The site addressed here, on an HPt domain-containing protein from an unclassified Streptomyces, posed a problem of mixed chemistry. Its helices carried greasy leucine, methionine and isoleucine side chains among polar and charged ones, and an adjoining loop set a phenylalanine beside acidic residues. A binder had to cover the nonpolar surface without stranding polar groups away from water. The binder was an 85-residue helical miniprotein, and each variant was compared with its parent, the best design up to that point. All structures and effects on binding were computed, not measured.

Target sequence: MSASALLELDRQLDSEDAAAVLAAAWDIFGMATKLAHSITFDEGSDELQAMIASQQCSEGQDRLPLPETSRPVTAPPPGPGAAGLAPYVRLLEHVSDALTRLSAGEVADEASARALVEVGELASGAARALSFVRGQ

Starting binder sequence: SSSEKESKEEKSHIIKALENFLKNLKDPDSPELEQVIKALKDFLKNGYGGNEEEIKILIEILEKFKDGELSLEEALEKLREFRNQ

Modelled complex:
């Protein structure tokens, strides 16, 4: 069930509707914040990388506009090992790509475009941190 | 009991992770140190783990290292001493 929700969020990131993209990114950041928190103290986790991933996702969510409709998404438990985190790493990378795409389009002003780039950088940083939590 | 035992294990793991992080850090002015400090402050704000006072001490040590008040060796020694408490 939750794996289907991840696929839906991933597809929404490719929407032509900027509001849909921003809402999906907001939901992904919230979900990833909780995921990174939940694995921080798991045996074998790199605690600092998990904390960094969670912080960057939380900040990314705070910087995005609150969506008019929010679909609370509970992350399914990740599979074992570093491979179990890979879908979430790729999803955060897709958030970065989607926000960069929106920033290159016709946004309201240059400050808004720069803000989207900065949030995209938070997503990319979170993806990198998350990729290191369960080893190399 | 079990909450206290978990907090001591979490304290030990966090401190050891910080020691390893500092040993591999190329430059105290690097953005990675700022990232770690920011992440610890956020973790403190959210109250996870019940290690609030311990995390405040860790942040102080890292900020003194970042500001040049502690050398790398001094910061590592303070982390080791705190880990052993």

In the starting model, the binder's first helix laid E10 against target F41, I14 against target M51, and A17, L18 and F21 against target L48. From the second helix, Q35, A39 and L40 covered the target's I52 and M51, while F43 met its H37, F41 and M51. Binder K38 and D42 rested on target Q55, with K38 also forming a salt bridge to target E59, and Y48, in the binder's following loop, lay against target H37.

The first variant combined E10D, L18K and Q35G and was predicted to bind worse than the starting design. The original side chains had rested on target F41, L48 and I52, respectively, but the variant could not be placed on the target with confidence. A charge beside the nonpolar L48, a shorter reach toward F41 and a helix-weakening glycine were all plausible, inseparable causes.

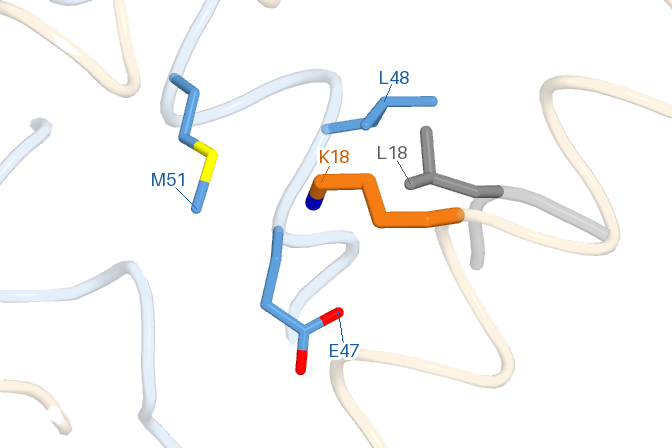
Binder replacement L18K is shown near target E47, L48 and M51, with the old side chain gray, the new one orange and target residues blue. Here and below, any dashes link polar atoms that lie close in one sampled model; the description keeps to bonds found in a majority of the models.

D42F, in the binder's second helix, ranked far higher than its parent. The aspartate had contacted only target Q55, whereas the phenylalanine extended across S54, Q55 and S58. Although these residues are polar, their carbon atoms can support a flat ring, and the gain probably came from covering more of the helix without having to strip water from a carboxylate. This variant became the parent.

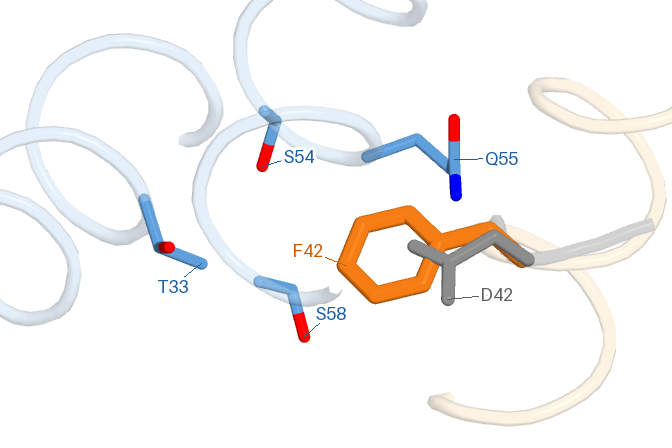
The binder's D42F is shown with target T33, S54, Q55 and S58.

Together, A17V, L18D and Y48Q were far inferior by the score. Binder A17 and L18 had both lain against target L48; the valine now only grazed it, and the aspartate had no persistent contact. The glutamine likewise gave up the tyrosine's hold on target H37. A new contact between binder I15 and target M51 did not compensate. Trading nonpolar and aromatic surface for polar groups probably explained the decline, although no single replacement could be blamed.

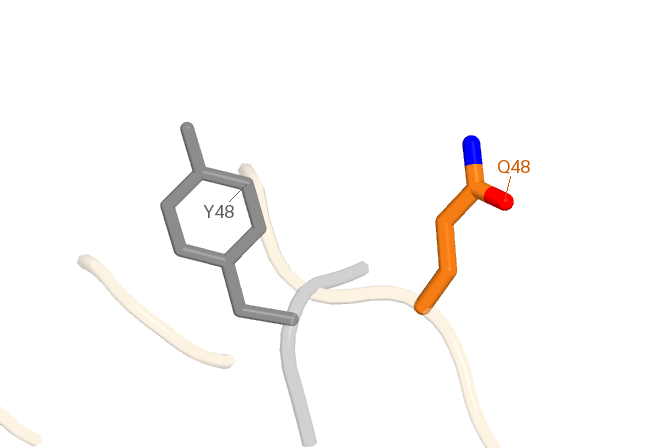
Y48Q is shown with the old binder overlaid on the new pose and no target residue close enough to draw.

The pair Q35R and F43H was predicted to bind far worse. Arginine retained the contacts that binder Q35 made with target I52 and Q56 in this parent, but lost its hydrogen bond to Q55. Binder F43 had touched target H37, T40, F41, M51 and S54, of which the smaller, more polar histidine kept only M51. Binder L40 also parted from M51. The shrunken footprint pointed to F43H, though the lost hydrogen bond may have contributed.

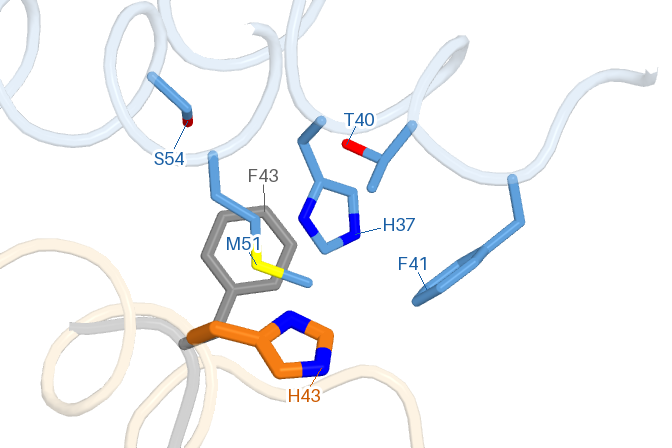
Binder F43H is drawn among target H37, T40, F41, M51 and S54.

A variant carrying S12T, L44A and N51L proved superior by the score. Binder positions 12 and 44 did not engage the target before or after. In the binder's loop, however, the previously uninvolved position 51 now placed a leucine against target F41, a suitable partner for an aromatic ring. That was a possible source of the gain, but it was not isolated, and the contacts of binder L40 with target M51 and binder F43 with target F41 dropped out. All three replacements were carried forward.

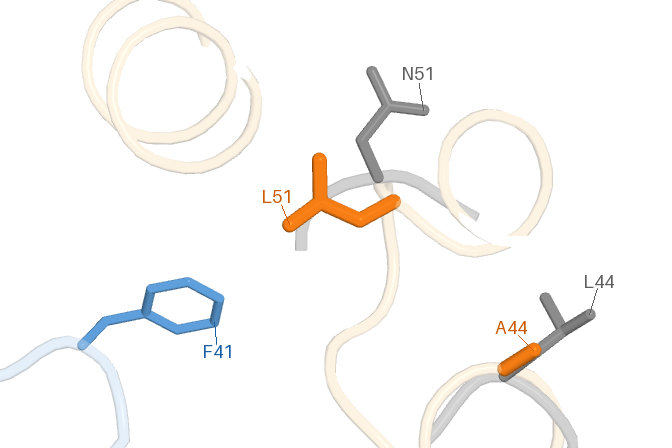
N51L and L44A of the binder are shown with target F41.

N46H left the ranking essentially unchanged. Neither side chain at this position in the binder's second helix held a contact with the target, and the parent was retained.

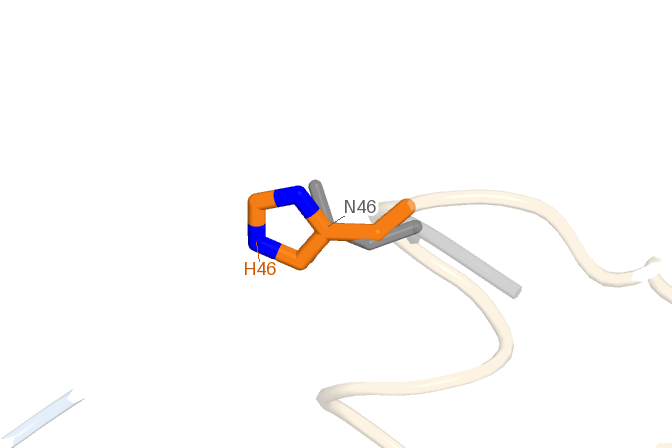
Binder N46H is shown, with no target residue near enough to draw.

With H13R and K56E, the design was predicted to bind better. Binder H13, in the first helix, had only brushed target E47. The arginine formed a salt bridge with E47, lay against both E47 and F41, and hydrogen-bonded to the backbone of target F41, D42 and S45. Its long chain and positively charged, donor-rich tip suited an acidic loop offering backbone carbonyls. Binder position 56, in the third helix, remained out of contact, so H13R was the likelier cause, although it was not tested alone. Both replacements entered the parent.

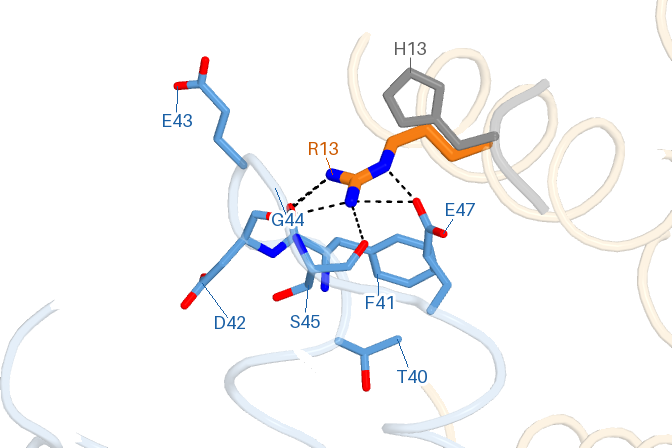
Binder H13R is shown beside target T40, F41, D42, E43, G44, S45 and E47.

The combination of R13M, F42T and Y48H ranked far lower. No reliable bound arrangement emerged, so only the old contacts could be examined. Methionine could not supply the arginine's charge or hydrogen bonds, and threonine was presumably too small to span target S54, Q55 and S58. Histidine displaced a tyrosine that, in this parent, lay against target H37 and F41 and hydrogen-bonded to the H37 backbone. Any or all of these changes could have been responsible.

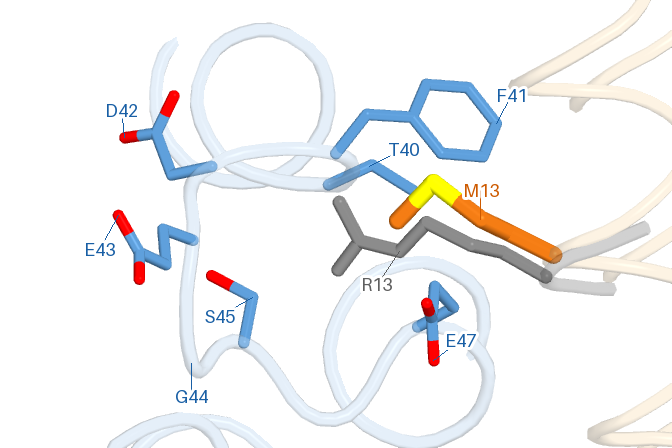
The binder's R13M is drawn with target T40 through S45 and E47.

L76I scored about level with the parent and was not kept. It exchanged similar nonpolar side chains in the binder's fourth helix, and neither engaged the target.

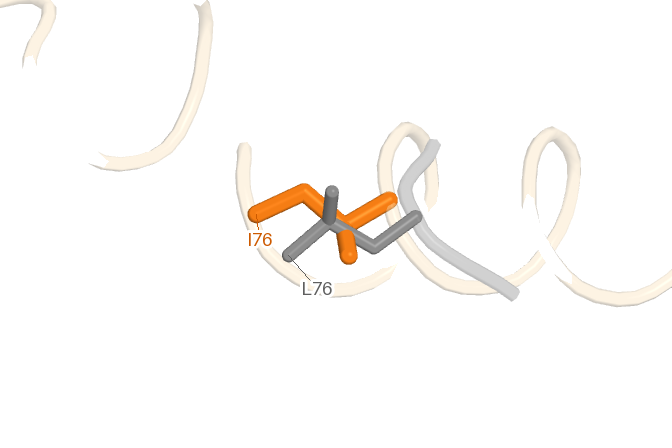
Binder L76I appears with no target residue within drawing range.

Pairing G47S with L76I also made no appreciable difference to the score. The binder's loop glycine had skimmed target H37, whereas serine made no lasting contact, and position 76 stayed uninvolved. Neighboring binder Y48 lost its hydrogen bond to the H37 backbone and its contact with target F41, suggesting that these interactions contributed little. The parent stood.

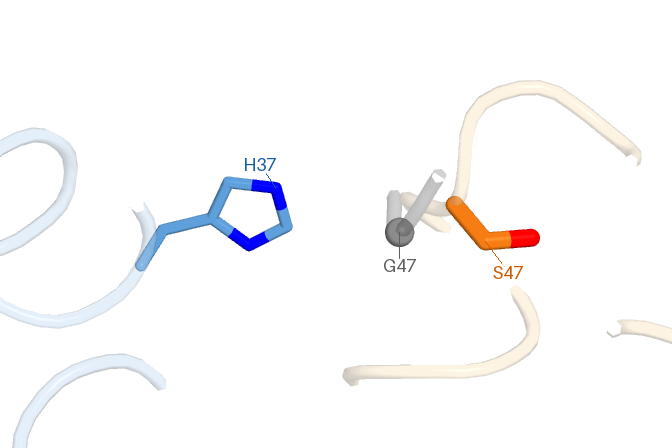
Binder G47S is shown next to target H37.

E9K with I14L was predicted to bind about as well as the parent. Lysine at the previously uninvolved binder position 9 just reached target E43. Leucine kept the isoleucine's contact with target F41 but not with M51. Elsewhere, binder L51, whose contact with F41 had lapsed in the parent, regained it, while binder Y48 lost its backbone hydrogen bond. These shifts may have offset one another, and neither replacement was adopted.

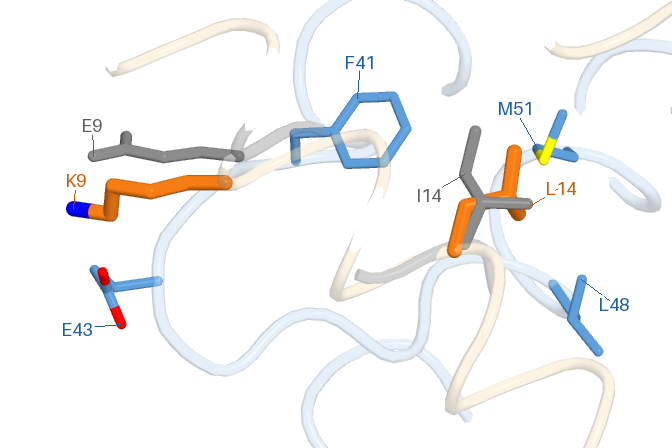
I14L and E9K of the binder are shown with target F41, E43, L48 and M51.

The ranking was similarly indifferent to I57T and F65Y. Both added a hydroxyl group to the binder's third helix, at positions without target contacts before or after, and the parent was unchanged.

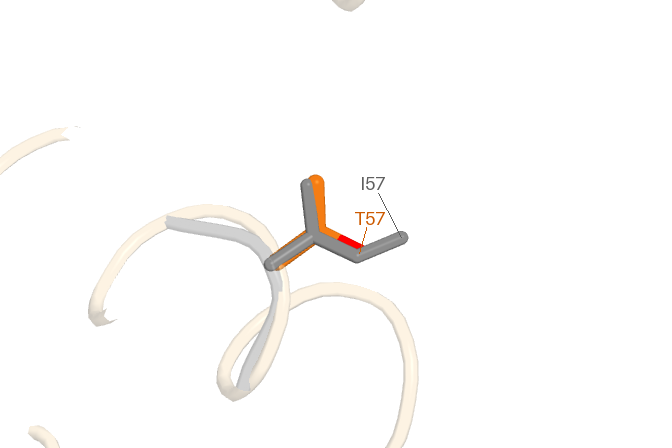
Binder I57T is shown without target residues, none being close enough.

S2P together with L62V was neither superior nor inferior by the score and was set aside. The proline lay at the start of the binder's first helix and the valine in its third; like their predecessors, neither engaged the target.

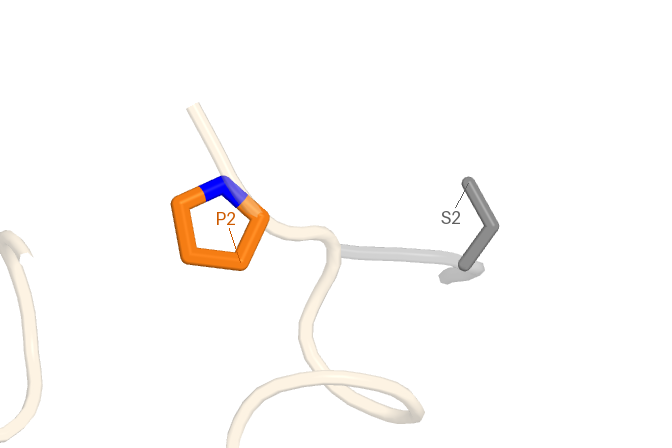
S2P is shown with the old binder superposed on the new pose and no target residue near enough to include.

On its own, E9K ranked about equally with the parent and was not retained. The lysine, like the glutamate, formed no stable contact, so its earlier brush with target E43 was probably incidental. A positive charge at this position was apparently not enough to exploit the acidic loop.

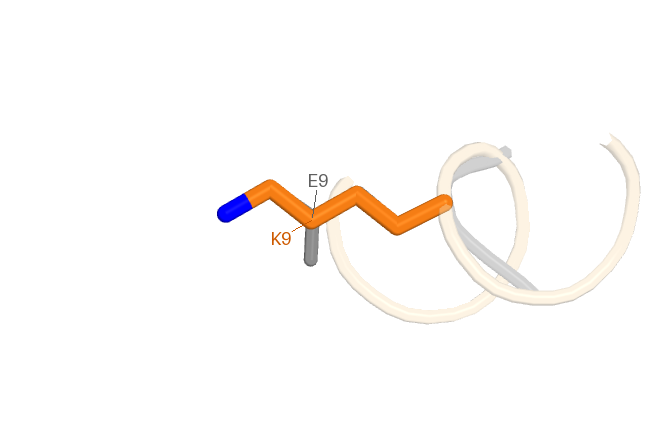
Binder E9K is drawn alone, as no target residue lay close enough.

F42I and F43Y together were predicted to bind worse. Isoleucine at binder position 42 kept target Q55 but lost S54 and S58, whereas tyrosine at 43 preserved the parent's contacts with target H37, F41 and M51. Binder Y48 also lost its backbone hydrogen bond and its contact with F41, but the same losses had been tolerated alongside G47S. The likeliest inference was that position 42 needed the reach of a ring, not merely a nonpolar side chain, although a cost from the tyrosine hydroxyl could not be excluded.

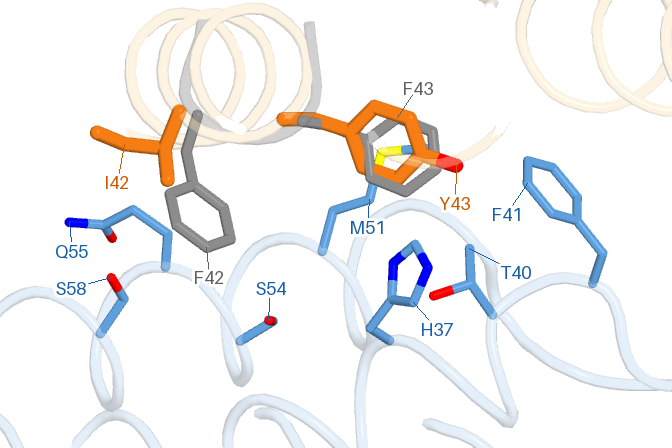
Binder F43Y and F42I are shown with target H37, T40, F41, M51, S54, Q55 and S58.

A variant with I14L, N20K and E32Q left predicted binding about the same, and the parent remained. Binder L14 again held target F41 while releasing M51, and binder L51 again met F41. Binder positions 20 and 32 had no target contacts in either form. Position 14 thus seemed to accept either nonpolar isomer.

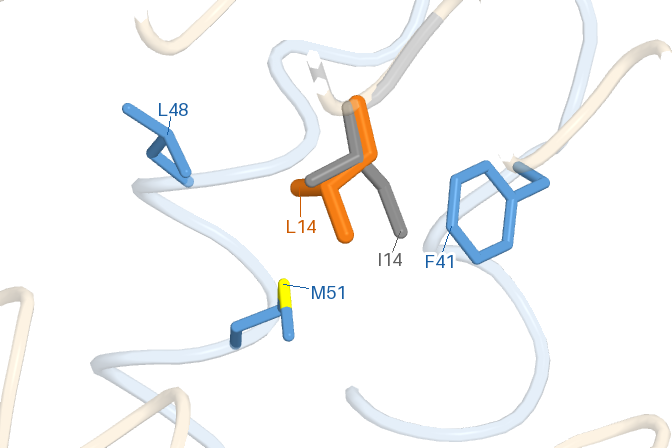
The binder's I14L is shown with target F41, L48 and M51.

The best design overall therefore carried S12T, H13R, D42F, L44A, N51L and K56E. It ranked far higher than the starting design, and its interface was modelled with confidence.

Final binder sequence: SSSEKESKEEKTRIIKALENFLKNLKDPDSPELEQVIKALKFFAKNGYGGLEEEIEILIEILEKFKDGELSLEEALEKLREFRNQ

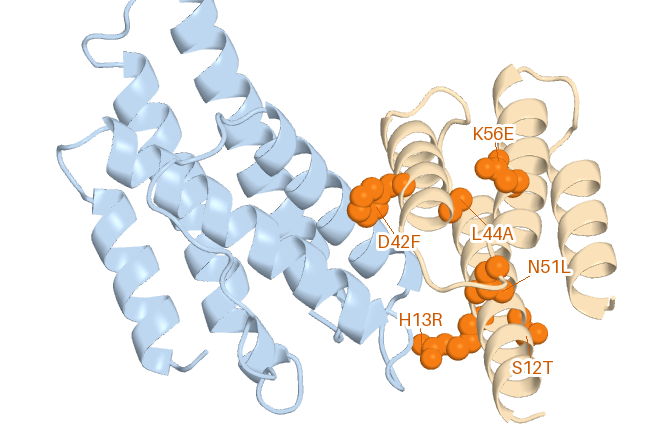
The whole final complex is shown with the target pale blue, the binder pale orange and side chains differing from the start as orange spheres.

The predictions favored a binder with a nonpolar and aromatic center and polar anchors at its edges. The clearest preference was for phenylalanine at binder position 42, spanning target S54, Q55 and S58. They also favored arginine at 13, engaging target E47 and the loop backbone, phenylalanine at 43 against target H37, F41 and M51, and tyrosine at 48 against target H37, though this evidence came from combined replacements. Nonpolar binder residues at 14, 17, 18, 21 and 39 covered target F41, L48, M51 and I52, flanked by binder E10, Q35 and the salt bridge from K38 to target E59. Leucine at binder position 51 reached F41 only in some models. Variants with a charge at 18, smaller side chains at 42, 43 or 48, glycine or arginine at 35, or methionine at 13 all ranked lower, making these the changes to avoid, while variants altered only away from the interface made little difference.